# Side-chain changes in a nanobody against an N-acetyltransferase domain-containing protein

The starting design was a 112-residue nanobody (VHH) modelled against an N-acetyltransferase domain-containing protein.

Target: MIKFISADDVLPLRNTILREGRLTLDECRFKGDDGESAFHLGYYAGDELVCVASFHLQQHPEFEGAGYQLRGMATAATYQGKGIGNQLVNFAIVYMRGQKVNYVWCNARKVAAKFYASLGFEIISEEFDIPGIGPHYVMYLKIQ

Starting nanobody: EVQLVESGGGLVQAGGSLRLSCVASGITISGHLLAWYRQPPGNERDWVATIKGRSTKYADSVKGRFTVSRDNAKNTLYLQMNSLEPEDTATYYCWDVYIDIWGQGTLVTVSS

The predicted pose of the binder on its target:
Amino acid sequence: MIKFISADDVLPLRNTILREGRLTLDECRFKGDDGESAFHLGYYAGDELVCVASFHLQQHPEFEGAGYQLRGMATAATYQGKGIGNQLVNFAIVYMRGQKVNYVWCNARKVAAKFYASLGFEIISEEFDIPGIGPHYVMYLKIQ
Amino acid sequence: EVQLVESGGGLVQAGGSLRLSCVASGITISGHLLAWYRQPPGNERDWVATIKGRSTKYADSVKGRFTVSRDNAKNTLYLQMNSLEPEDTATYYCWDVYIDIWGQGTLVTVSS
Repeated sequence: MIKFISADDVLPLRNTILREGRLTLDECRFKGDDGESAFHLGYYAGDELVCVASFHLQQHPEFEGAGYQLRGMATAATYQGKGIGNQLVNFAIVYMRGQKVNYVWCNARKVAAKFYASLGFEIISEEFDIPGIGPHYVMYLKIQ
Repeated sequence: EVQLVESGGGLVQAGGSLRLSCVASGITISGHLLAWYRQPPGNERDWVATIKGRSTKYADSVKGRFTVSRDNAKNTLYLQMNSLEPEDTATYYCWDVYIDIWGQGTLVTVSS
């Protein structure tokens, strides 16, 4: 059900869920999606890709050690609230622990903060606004 | 449209100085967590310096030689680089960590 997928595979769900379908697929790319240490995960319900997340090896400038930035977390609307995102992120944490990664962090939308908190992420910043997207926090999880 | 644009890169001899600029448009960067990173040829991006408010931090390899600063009136982040060495050769990127936007980079080449 959970698979490593390509940088291209994540783009439809990013657009639909995070950008309301308003972008082209190319406009949904993030700088670093093709990075040597970047990886992308997908959750399949049968043949349907229903949840995606991307991980860039990117130290947060306030923390030391090897860190991954979680970006582009998106779950298809009919599959939300079923613990799928939790399973995907837990899979990533186990993988990163095996790679001697020290932490994972994200710029979490305020509306998603409870989801990340349920996974053990902590809020480490004041609230800040991203133009066109809304309020966010920096959230952080130490990988032990 | 939100953009960060770096400038000020170029070819300089060892021991020389350059000042990099990162001009933000479409947003105000005051109060943001801002950073400089560099990517040497064939290598990963390395952290160089960070500024948040009045607080600055530097990688050990650049301490005492590089200074990060911000001019809020010009909406611009700066990196003053002194006593340049050939190992400082890299493409330099500015990053607004809060809005998660990178500039496109400016190349610095330090010749011996």

Numbering is sequential along each chain, without an antibody scheme. The nanobody's CDR3 lay against target strands carrying Gln69, Arg71, Trp105, Asn107 and Phe128, while CDR1, CDR2 and framework residues met the target loop around Pro61. All structures and effects on binding are computed estimates, plausible but never measured. Each step changed the running best, initially the starting design, and was compared with it.

## 1. W95L + D100I

W95L + D100I was computed to be strongly unfavorable. In CDR3, Trp95 had rested against target Gln58, Pro61 and Trp105, while Asp100 hydrogen-bonded to target Gln69 and formed a salt bridge with Arg71. The variant could not be placed reliably, perhaps because it gave up both a broad ring and polar pairing.

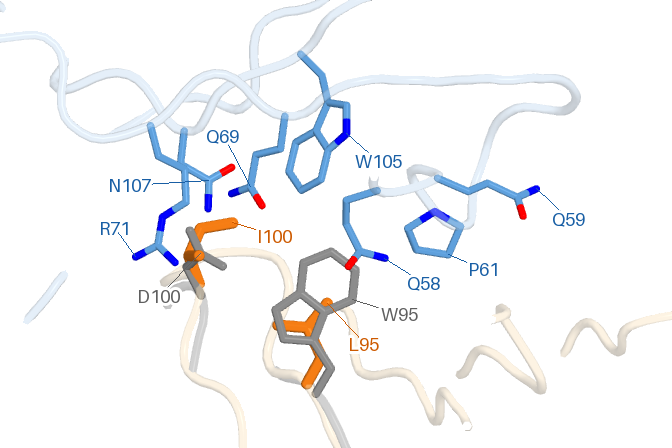
W95L + D100I near target Pro61, Arg71 and Trp105, with old side chains gray, new ones orange and target residues blue. In every panel, a dashed line is a polar contact in that particular model; the text follows the consensus of the predictions, so the two can differ.

## 2. I27F + Y98H

The pair I27F + Y98H was computed to be unfavorable. Ile27 in CDR1 had touched target Pro131, and Tyr98 in CDR3 had covered target Phe128 and Val138. No dependable pose emerged. Histidine, smaller and more polar than tyrosine, may have suited that hydrophobic patch less well.

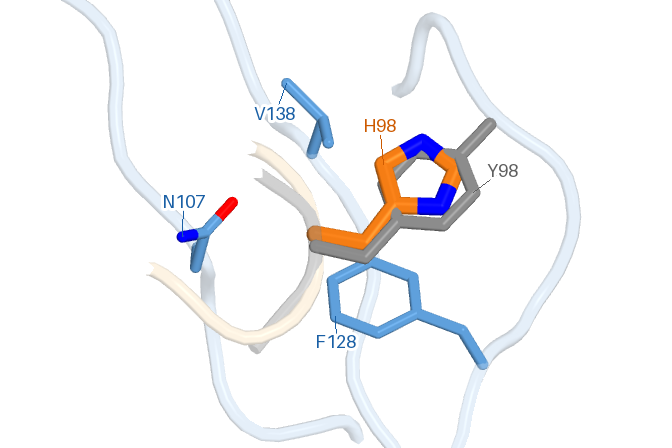
Y98H beside target Asn107, Phe128 and Val138.

## 3. A35V + D100N

A35V + D100N was computed to be roughly neutral. Val35 in CDR1 kept alanine's contact with target Pro61, but uncharged Asn100 only grazed target Gln69, Arg71 and Asn107. Binder Tyr37 lost its hydrogen bond to the target's Gln59 backbone, while binder Lys52 gained a salt bridge with target Glu62, possibly offsetting the losses. Neither change was kept.

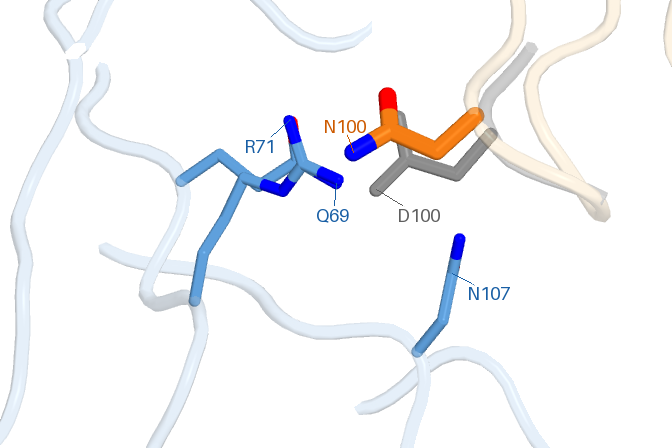
D100N beside target Gln69, Arg71 and Asn107.

## 4. I27L + Y98F

For I27L + Y98F, the computed effect was unfavorable. The pose became uncertain, although leucine and phenylalanine preserved the chemistry that had faced target Pro131 and Phe128. The earlier contacts did not explain this result.

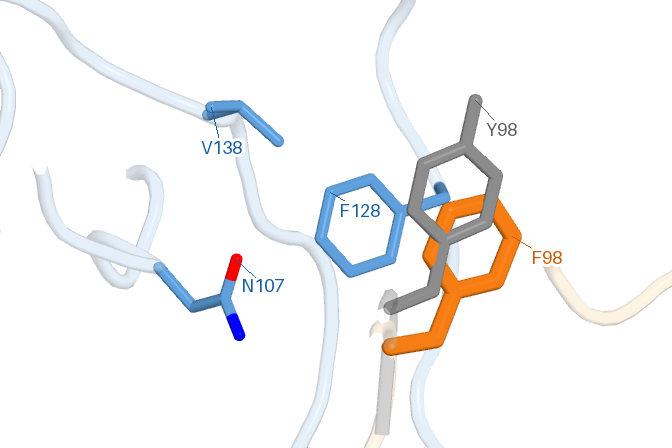
Y98F with target Asn107, Phe128 and Val138.

## 5. Y98K + D100G

Combining Y98K + D100G was computed to be highly unfavorable. Lysine replaced the ring over target Phe128 and Val138 with a flexible, charged chain, and glycine removed the carboxylate facing target Arg71. Either could have contributed to the lack of a credible pose.

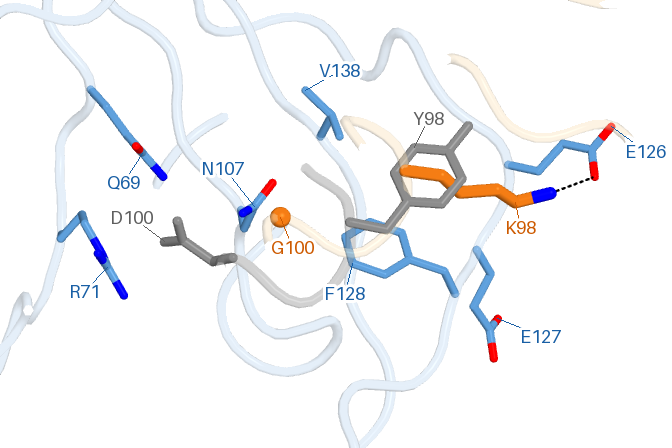
Y98K + D100G near target Gln69, Arg71, Phe128 and Val138.

## 6. L33F + D100E

L33F + D100E came out as unfavorable in the computation. Leu33 in CDR1 had only brushed target His60, Pro61 and Glu62, and the variant's placement was unresolved. Glutamate retained the charge facing target Arg71, so its extra length or phenylalanine's bulk may have been the obstacle.

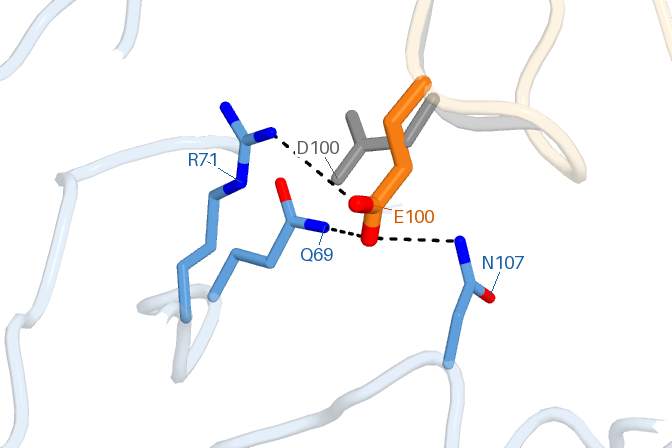
D100E with target Gln69, Arg71 and Asn107.

## 7. L33I + Y98E

L33I + Y98E was computed to be markedly unfavorable, with no reliable binding pose. Isoleucine altered the branching of a marginal contact with the target's Pro61 loop. Glutamate put a charge where tyrosine had covered target Phe128 and Val138, plausibly the greater mismatch.

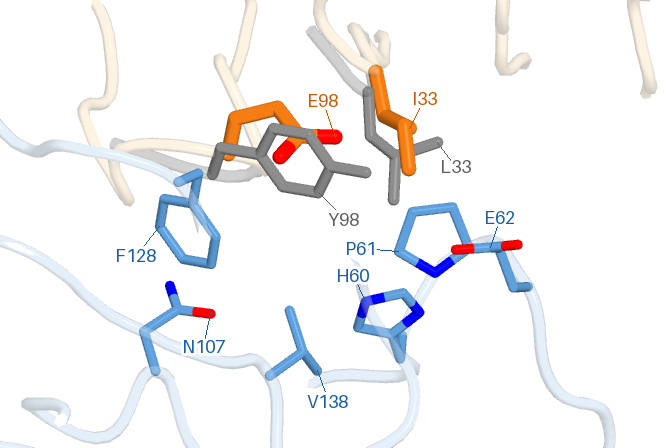
L33I + Y98E near target Pro61, Phe128 and Val138.

## 8. Y98W + D100T

The computation rated Y98W + D100T unfavorable. Trp98 retained target Phe128 and made a backbone hydrogen bond to Asn107, but lost Val138. Thr100 hydrogen-bonded to target Gln69 and Asn107 and lay against Arg71 without a salt bridge. The new bonds apparently did not repay the losses.

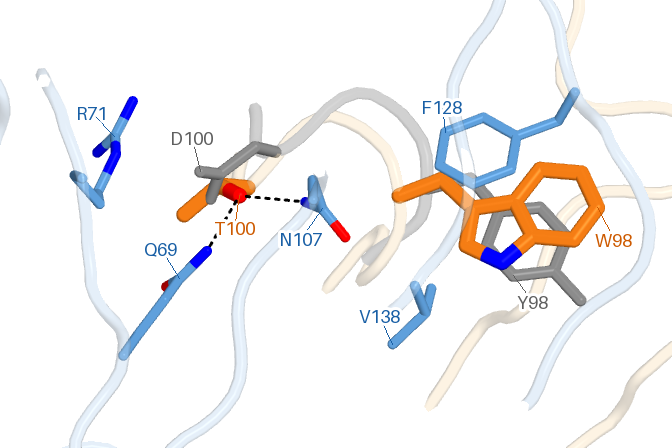
Y98W + D100T among target Gln69, Arg71, Asn107 and Phe128.

## 9. L33W + I99F

With L33W + I99F, the computed outcome was strongly unfavorable. Large rings replaced Leu33, at the edge of the target's Pro61 loop, and CDR3's Ile99, which had leaned on target Ile130. Crowding at either site could explain why no trustworthy pose was found.

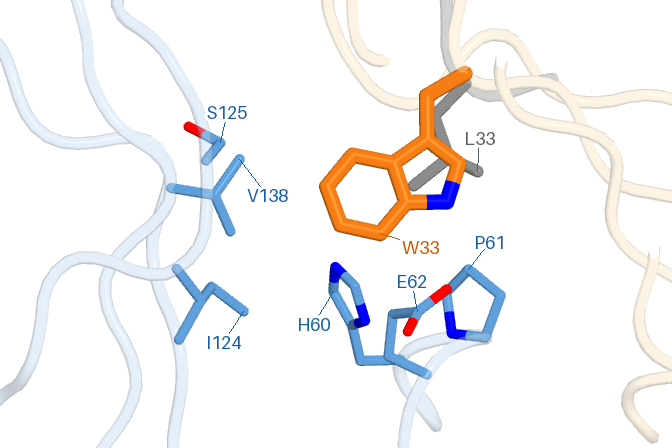
L33W near target His60, Pro61 and Glu62.

## 10. Y98W + I99L

Y98W + I99L was computed to make little difference and was not retained. Trp98 stayed on target Phe128, exchanging Val138 for Glu126, and Leu99 preserved the contact with target Ile130. Tryptophan thus seemed tolerable, which pointed tentatively to D100T as the cost in step 8.

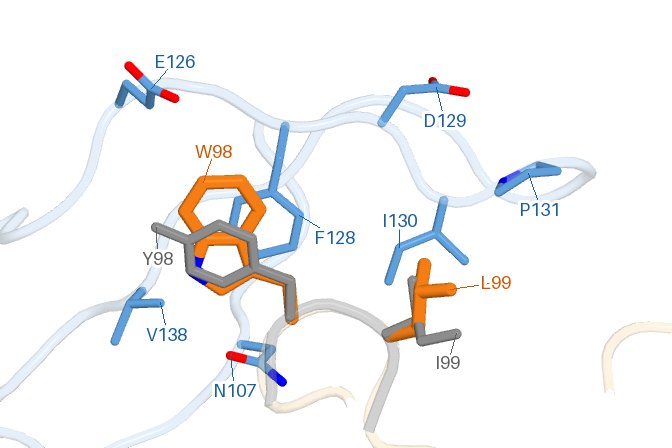
Y98W + I99L beside target Glu126, Phe128 and Ile130.

## 11. V97N + D100W

The changes V97N + D100W were computed to be very unfavorable, leaving the pose in doubt. Val97 in CDR3 had nestled against target Pro61 and Trp105, its backbone hydrogen-bonded to Asn107. Asparagine brought polarity to that nonpolar contact, while tryptophan replaced the small partner of target Gln69 and Arg71.

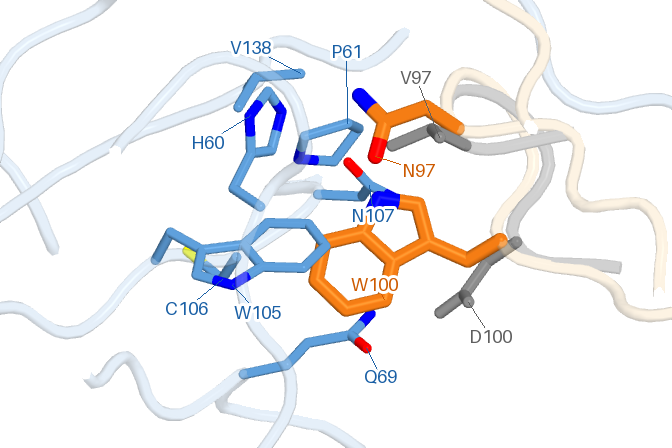
V97N + D100W laid onto the earlier design's pose, near target Pro61, Gln69, Trp105 and Asn107.

## 12. L33S + D100Y

L33S + D100Y was computed to be sharply unfavorable, and the nanobody had no well-defined position. Serine removed hydrophobic bulk beside the target's Pro61 loop. Tyrosine, like tryptophan before it, may have been too large for the polar site at target Gln69 and Arg71.

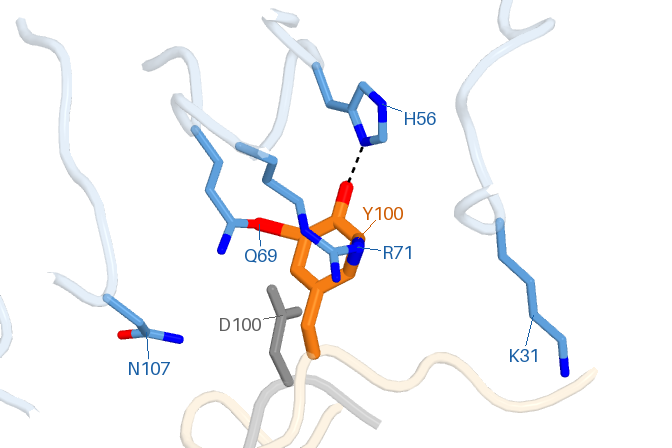
D100Y near target Gln69, Arg71 and Asn107.

## 13. H32M + T50M

H32M + T50M was computed to be favorable and became the running best. In CDR1, His32 had lacked a steady contact, and Met32 just reached target Asp129. In CDR2, Met50 extended threonine's contact with target Pro61 to Glu62.

Binder Lys52 also gained a salt bridge with target Glu62, Lys57 a hydrogen bond to that residue's backbone, and Tyr37 another hydrogen bond to target Gln59. The longer side chain at position 50 may have seated this loop better, though neither change was tested alone.

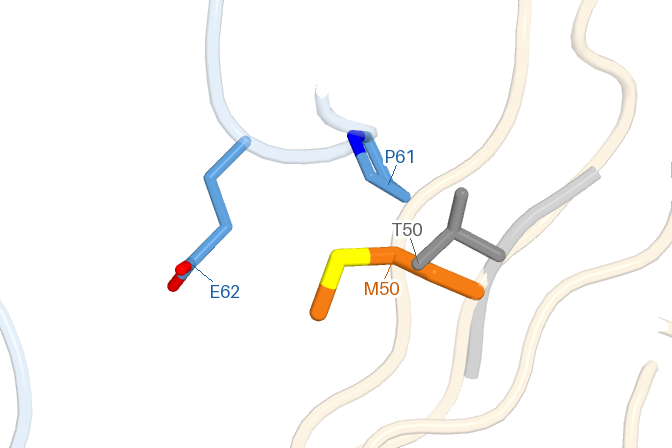
T50M beside target Pro61 and Glu62.

## 14. I27W + T28N

The CDR1 pair I27W + T28N was computed to be favorable, and both changes were carried forward. Trp27 touched target Pro131 more lightly than isoleucine had, and position 28 had no persistent target contact before or after. The contacts did not account for the gain.

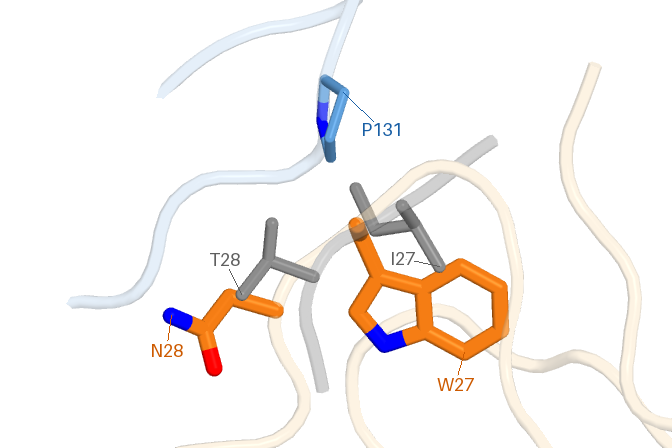
I27W + T28N near target Pro131.

## 15. L33I + V97R

For L33I + V97R, the computed result was strongly unfavorable, without a convincing pose. Leu33 had only skimmed target His60 and Glu62, whereas Val97 had fitted against target Pro61 and Trp105. Long, charged arginine probably suited that site poorly, although L33I had also featured in the setback of step 7.

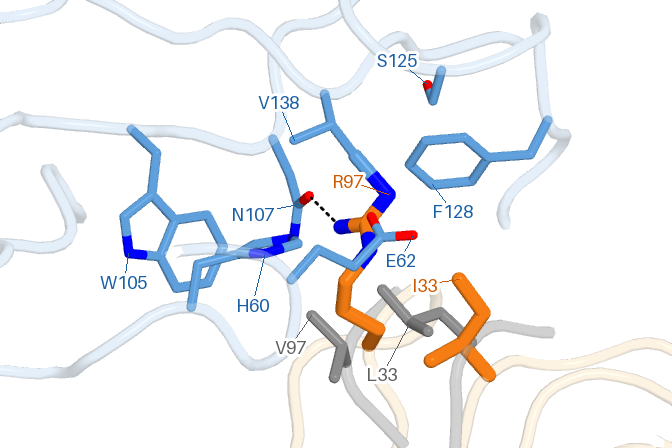
L33I + V97R near target His60, Glu62, Trp105 and Asn107.

## 16. M50L + I99M

M50L + I99M was computed to be favorable and was retained. Leu50 kept methionine's contacts with target Pro61 and Glu62. Ile99 had by then only grazed target Asp129, Ile130 and Pro131, whereas Met99 settled against Ile130 and Pro131. Its flexible reach plausibly helped, though leucine may have contributed.

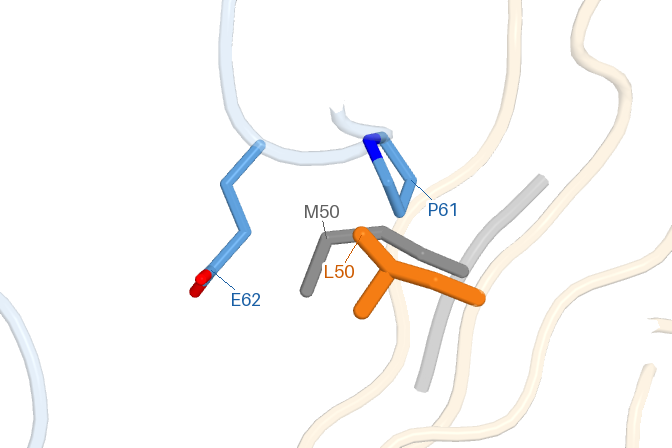
M50L beside target Pro61 and Glu62.

## The final design and the target's preferences

The best design overall came from step 16 and carried I27W + T28N + H32M + T50L + I99M. It was computed to be far more favorable than the start, with a confidently predicted interface.

Final nanobody: EVQLVESGGGLVQAGGSLRLSCVASGWNISGMLLAWYRQPPGNERDWVALIKGRSTKYADSVKGRFTVSRDNAKNTLYLQMNSLEPEDTATYYCWDVYMDIWGQGTLVTVSS

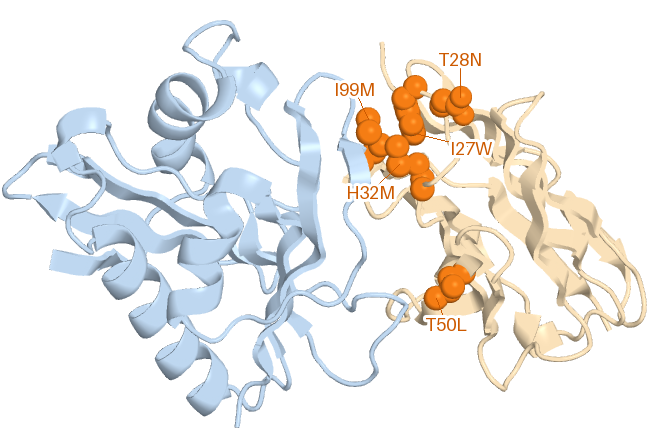
The final complex, with the target pale blue, the binder pale orange and side chains differing from the start as orange spheres.

The predictions favored a hydrophobic surround for target Pro61, supplied by binder Ala35, Trp47, Leu50, Trp95 and Val97, the last two also meeting target Trp105. At its rim, binder Tyr37 hydrogen-bonded to target Gln59, Lys52 paired with target Glu62, and Trp102 lay against target Gln58.

In CDR3, they favored tyrosine or possibly tryptophan at position 98 over target Phe128, and a flexible nonpolar chain at 99 against target Ile130 and Pro131. The backbone at 97 and 98 hydrogen-bonded to target Asn107. Aspartate at 100 suited target Gln69 and Arg71, although asparagine was tolerated alongside A35V.

The predictions argued against polar or charged residues at binder position 97, charge at 98, bulky or hydrophobic residues at 100, and replacing Trp95 or Leu33. Because every change came in a pair, these preferences remain inferences.